# Interface edits in a nanobody against a DUF497 protein

The target is a bacterial protein containing DUF497.

Target sequence: MLFLYHLDVEFEFDPQKNETNKEKHSIDFETVKKLWAGFSVEFAVEHPIENRFAIIGKIEGKFYTAIYTLREERIRIISCRRSRTKEIKLYEKNFQKTKNT

Starting nanobody, numbered sequentially: QVQLVESGGGLVQAGGSLRLSCAASGSLSRYAIMGWYRQAPGKERELVAAIFSFGSEAYADSVKGRFTISRDNAKNTVYLQMNSLKPEDTAVYYCNFLIKRETGGRVTLRSYWGKGTPVTVSS

All structures and binding effects are computational predictions, with no experimental measurements behind them.

## Trial 1: F52L and A58Y

In the binder's CDR2, Phe52 rests against target Glu42, Phe43 and Phe53, and Ala58 against Phe53. After F52L and A58Y, the predicted affinity is much higher, and this variant becomes the parent sequence.

Leu52 keeps the same partners, while Tyr58 reaches target Asn51 as well as Phe53. A smaller hydrophobe beside a new ring may fit this aromatic patch better, although neither edit is isolated.

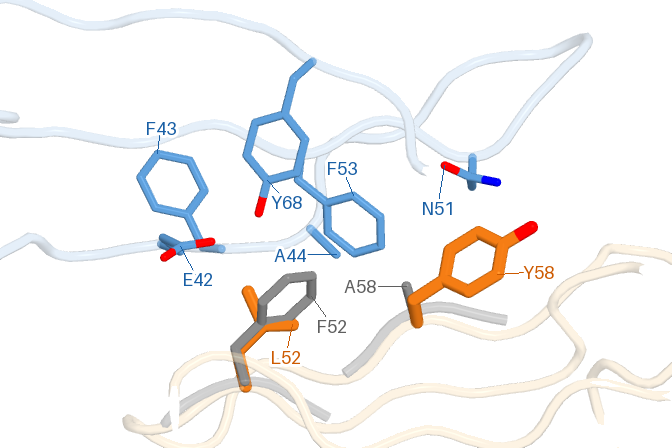
F52L and A58Y near target Glu42, Phe43, Asn51 and Phe53, with old side chains gray, new ones orange and target residues blue. Throughout, dashed lines are the polar contacts of just the one model drawn; the text follows the consensus of the predictions, so the two can differ.

## Trial 2: F54T and G105F

Binder Phe54 in CDR2 contacts target Phe39, Val41, Asn94 and Thr98, while Gly105 in CDR3 grazes Phe3 and Leu4. Should F54T and G105F be made, recognition is predicted to deteriorate, so the parent sequence stays.

Thr54 trades the ring's packing for a hydrogen bond to the target's Glu42 backbone. Phe105 meets target Met1 and pairs with the Leu4 backbone. These additions probably fail to replace the lost aromatic surface.

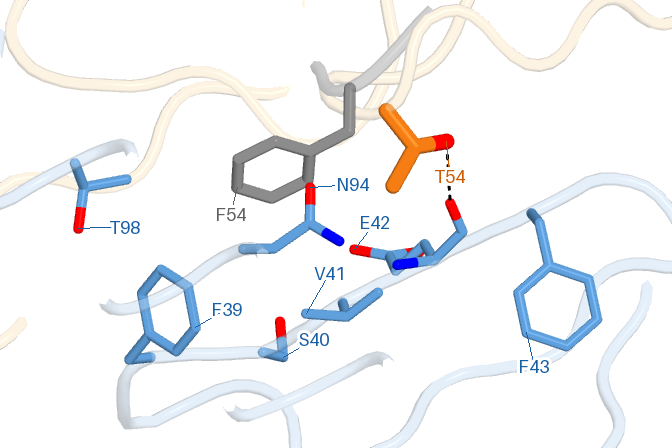
F54T beside target Phe39, Val41, Glu42, Asn94 and Thr98.

## Trial 3: S56E

Binder Ser56 in CDR2 lies against target Phe43 and hydrogen-bonds to the Ala44 backbone. By prediction, S56E is a loss for binding and is dropped.

Glu56 keeps both contacts, and binder Ser53 gains a hydrogen bond to target Glu42. However, binder Tyr37 loses its bond to the target's Glu72 backbone, and binder Asp61 approaches target Glu46. Repulsion on this acidic surface is a plausible cause.

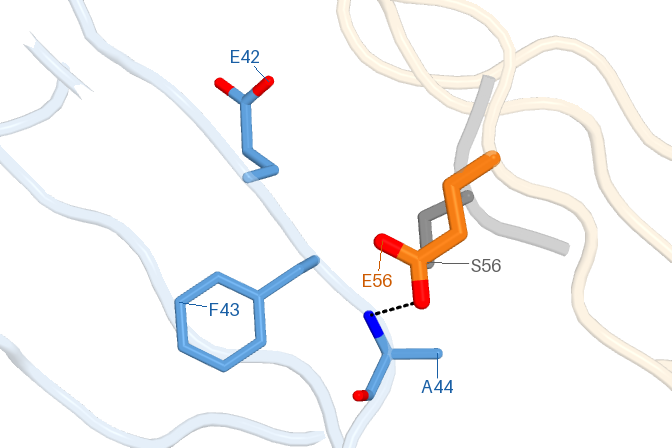
S56E beside target Glu42, Phe43 and Ala44.

## Trial 4: L109N and R110E

In CDR3, binder Leu109 contacts target Val9 and Trp36 and pairs with the Asp8 backbone, while Arg110 forms a salt bridge with Asp8. After L109N and R110E, the predicted affinity is much lower, and both are discarded.

No reliable binding geometry emerges. An amide in a hydrophobic site and an acid facing Asp8 could each be responsible.

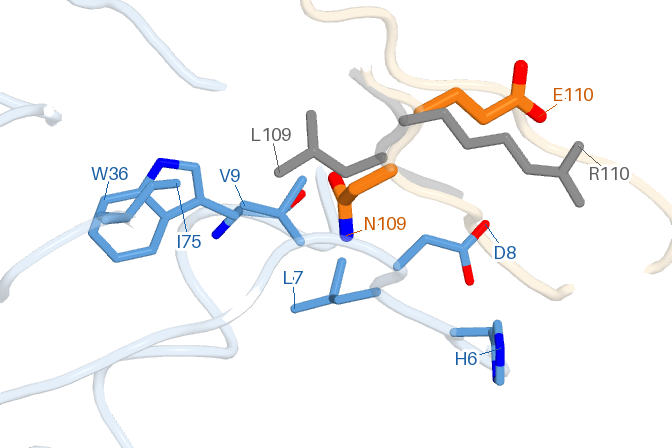
L109N and R110E laid onto the earlier pose, near target Asp8, Val9 and Trp36.

## Trial 5: F54H and T108I

Binder Phe54 occupies the target site around Phe39 and Val41, and Thr108 in CDR3 touches target His6. Should F54H and T108I be made, modelled recognition deteriorates sharply, so neither is kept.

His54 retains only Val41, and Ile108 merely brushes target Asp8. Binder Ile33 gains target Glu42, but binder Tyr37 loses its hydrogen bond. Thinner packing at both edited positions may explain the decline.

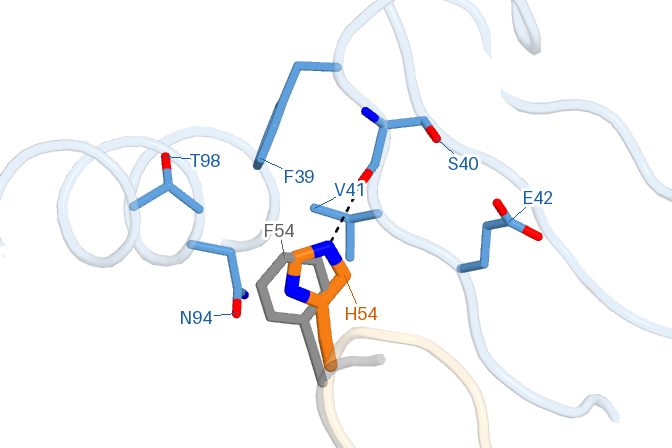
F54H near target Phe39, Val41, Asn94 and Thr98.

## Trial 6: L52A

Binder Leu52 sits against target Glu42, Phe43 and Phe53. In the model, L52A is a loss for binding, and leucine stays.

Ala52 reaches only Glu42. Binder Ala50 now touches target Phe53 and binder Lys100 forms a salt bridge with Glu42, but these apparently cannot replace a side chain spanning both target rings.

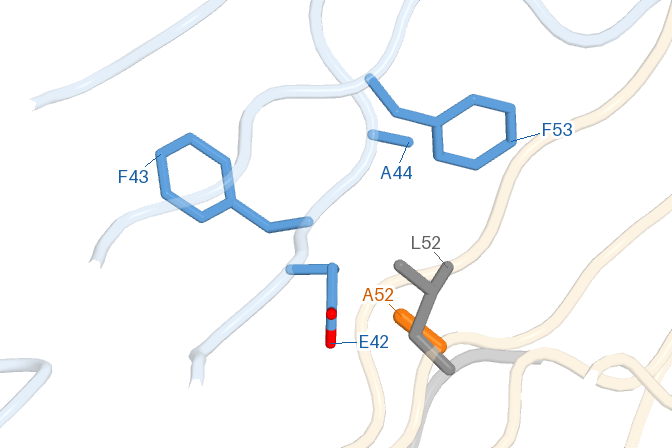
L52A beside target Glu42, Phe43 and Phe53.

## Trial 7: I33A and R110D

Binder Ile33 in CDR1 lightly touches target Glu42 and Tyr68, and Arg110 pairs with target Asp8. After I33A and R110D, the computed affinity is much lower, and the parent sequence stands.

The variant cannot be placed with confidence. As in trial 4, an acid replaces the partner of Asp8, which suggests repulsion, though shortening Ile33 may contribute.

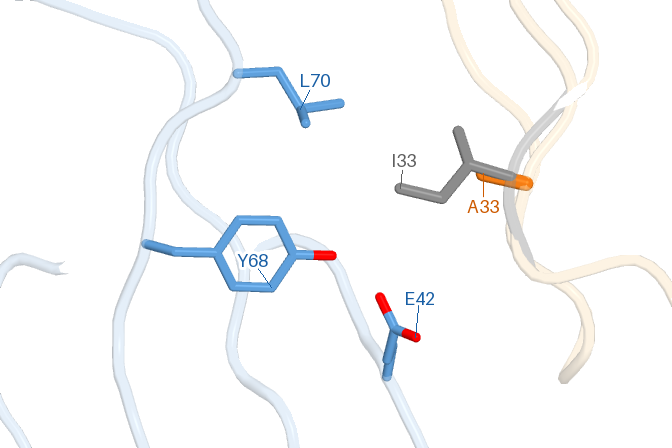
I33A laid onto the earlier pose, near target Glu42, Tyr68 and Leu70.

## Trial 8: L52R and S56A

Binder Leu52 and Ser56 both contact target Phe43, and Ser56 also bonds to the Ala44 backbone. Should L52R and S56A be made, recognition is expected to deteriorate greatly, so both are rejected.

The binding geometry is uncertain. Arginine may be too long and polar for the aromatic patch despite nearby Glu42, and alanine offers no hydroxyl for hydrogen bonding.

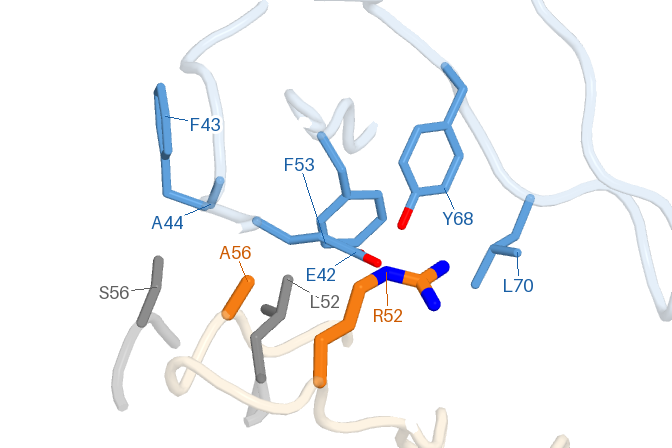
L52R and S56A near target Glu42, Phe43, Ala44 and Phe53.

## Trial 9: A32L and K100R

Binder Ala32 in CDR1 has no consistent target contact, while Lys100 in CDR3 hydrogen-bonds to target Ser40 and the Gly38 backbone. Together, A32L and K100R are a predicted gain for binding, and both enter the parent sequence.

Leu32 reaches target Glu42, and Arg100 keeps the Gly38 bond but loses Ser40. The added packing may help, but the pair does not reveal which edit matters.

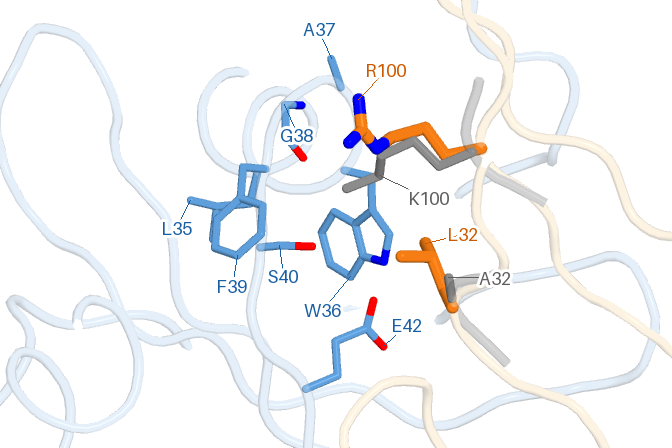
A32L and K100R near target Gly38, Ser40 and Glu42.

## Trial 10: L52Q and E57Y

Binder Leu52 spans target Glu42, Phe43 and Phe53, and Glu57 in CDR2 skims Ala44. After L52Q and E57Y, the predicted affinity is much lower, and neither is carried forward.

The nanobody adopts a different pose. Gln52 contacts target Phe43 and bonds to the Ala44 backbone, while Tyr57 finds no lasting partner. Losing a hydrophobic anchor at position 52 may permit the shift.

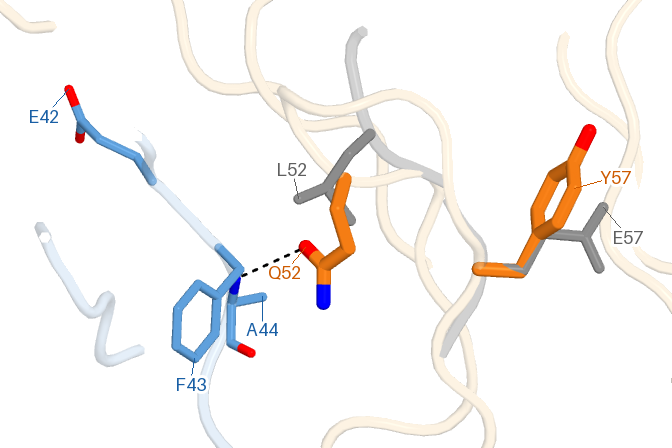
L52Q and E57Y near target Glu42, Phe43 and Ala44, with the old binder laid onto the new pose.

## Trial 11: I33N and S56V

In the current parent sequence, Ile33 contacts target Leu70, and Ser56 engages target Phe43 and Ala44. Should I33N and S56V be made, predicted recognition deteriorates sharply, so both are set aside.

No dependable pose is found. Asparagine probably suits Leu70 poorly, while valine replaces a hydroxyl with branched bulk close to the target backbone.

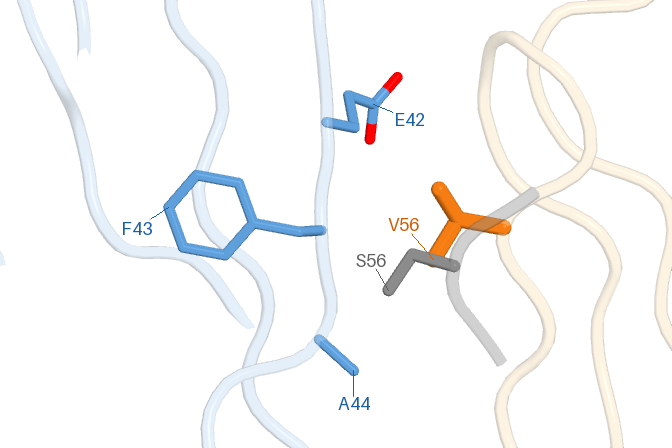
S56V beside target Glu42, Phe43 and Ala44.

## Trial 12: Y58Q and R110N

Binder Tyr58 covers target Asn51 and Phe53, and Arg110 pairs with target Asp8. The model treats Y58Q with R110N as a large loss for binding, and the parent sequence is retained.

The complex has no trustworthy geometry. Removing the ring, the positive charge or both could account for this.

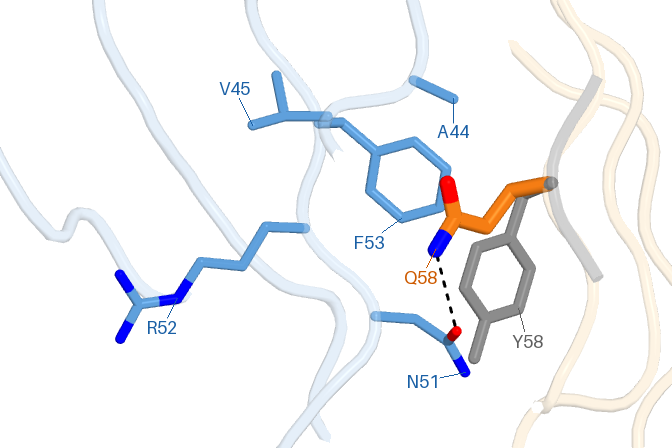
Y58Q near target Asn51 and Phe53.

## Trial 13: T108K

Binder Thr108 touches target His6. After T108K, the predicted affinity is about the same, and threonine stays.

Lys108 only grazes target Asp8, and binder Leu32 loses its contact with target Glu42. Neither lost contact appears essential, and the added charge finds no salt bridge.

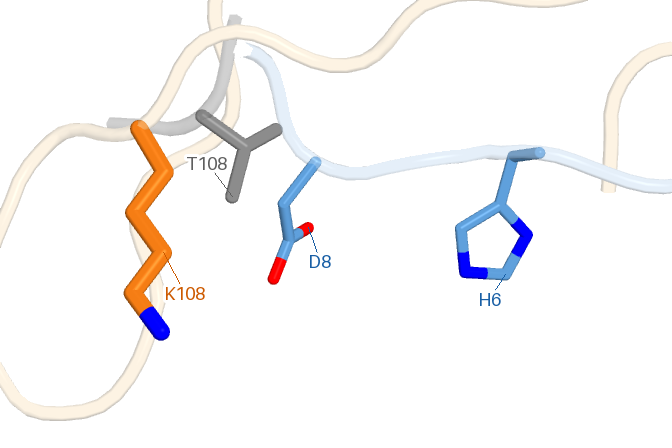
T108K beside target His6 and Asp8.

## Trial 14: F54H

This edit, now made alone, replaces the binder ring lying against target Phe39, Val41, Asn94 and Thr98. Should F54H be made, computed recognition deteriorates, so Phe54 remains.

His54 keeps all but Thr98 and hydrogen-bonds to target Asn94 and the Ser40 backbone. Backbone bonding also shifts around binder Arg100 and Leu109. Consistent with trials 2 and 5, the site seems to value a large nonpolar ring above added hydrogen bonds.

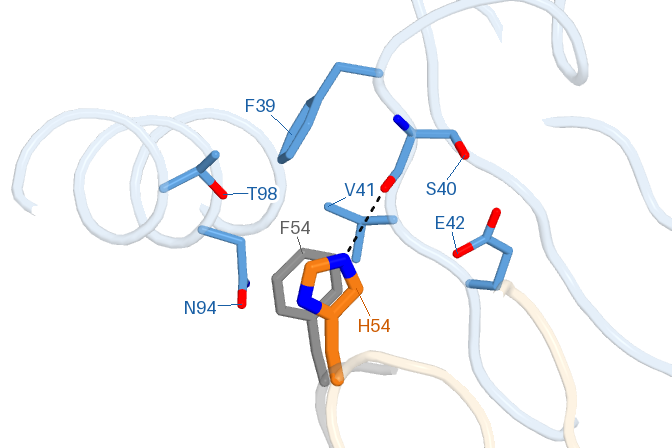
F54H beside target Phe39, Ser40, Val41, Asn94 and Thr98.

## Trial 15: R110K

Binder Arg110 lies along target Asp8 and forms a salt bridge with it. R110K is essentially neutral for predicted binding, and the parent sequence keeps arginine.

Lys110 preserves both interactions. Positive charge therefore seems to matter more than the particular side chain, which fits the paired edits that remove it.

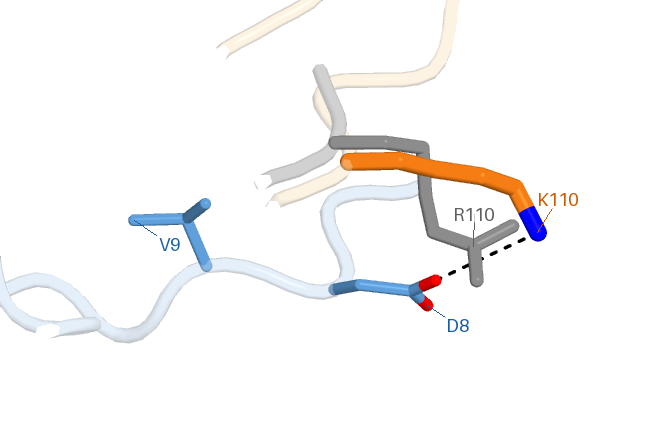
R110K beside target Asp8 and Val9.

## Trial 16: S111F

Binder Ser111 in CDR3 makes only glancing contact with target Val9, Glu72 and Glu73. After S111F, the predicted affinity is higher, and the edit joins the parent sequence.

Phe111 settles against target Val9, Leu70, Glu73 and Ile75, and binder Ser53 gains a hydrogen bond to target Glu42. The ring probably fills a largely hydrophobic space that serine leaves open.

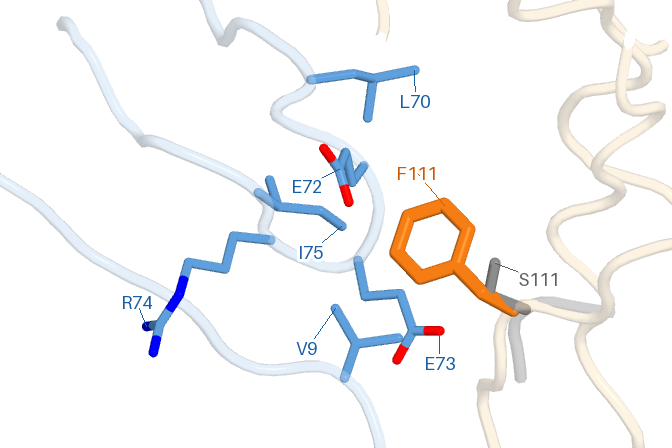
S111F among target Val9, Leu70, Glu73 and Ile75.

## Final design

The best design carries A32L, F52L, A58Y, K100R and S111F. Its interface is confidently modelled, and its predicted binding is far better than that of the starting nanobody.

Final sequence: QVQLVESGGGLVQAGGSLRLSCAASGSLSRYLIMGWYRQAPGKERELVAAILSFGSEYYADSVKGRFTISRDNAKNTVYLQMNSLKPEDTAVYYCNFLIRRETGGRVTLRFYWGKGTPVTVSS

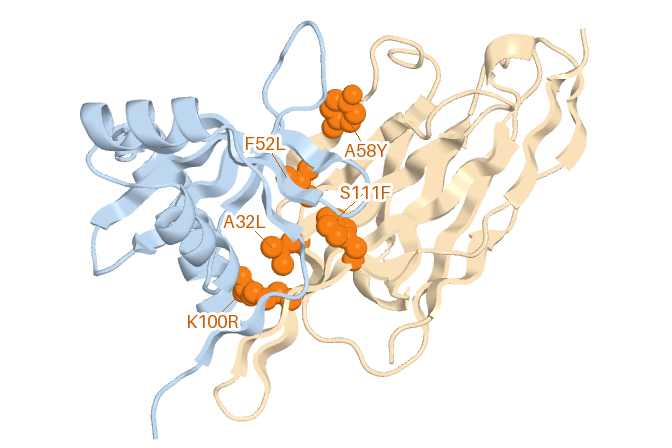
The final complex, with the target pale blue, the binder pale orange and side chains that differ from the start as orange spheres.

## What the target favors

The predictions favor hydrophobic coverage from both CDR2 and CDR3. Binder Phe54 suits the target's Phe39 and Val41 site, Leu52 spans Phe43 and Phe53, and Phe111 fills the space by Val9, Leu70 and Ile75. Tyr58 against target Phe53, Ile33 against Leu70 and Leu109 against Trp36 fit this pattern, though they are tested only in pairs, as are Leu32 and Arg100.

Among polar contacts, the predictions favor arginine or lysine at binder position 110, opposite target Asp8, and serine at 56, near the Ala44 backbone. The final model also has binder Val107 and Leu109 pairing with the target backbone from His6 to Val9, and framework Tyr37, Arg45, Lys64 and Trp113 engaging the target's Glu46, Glu72 and Glu73.

The predictions disfavor small or polar replacements at binder positions 52 and 54, glutamate at 56 and, on the evidence of paired edits, loss of the positive charge at 110.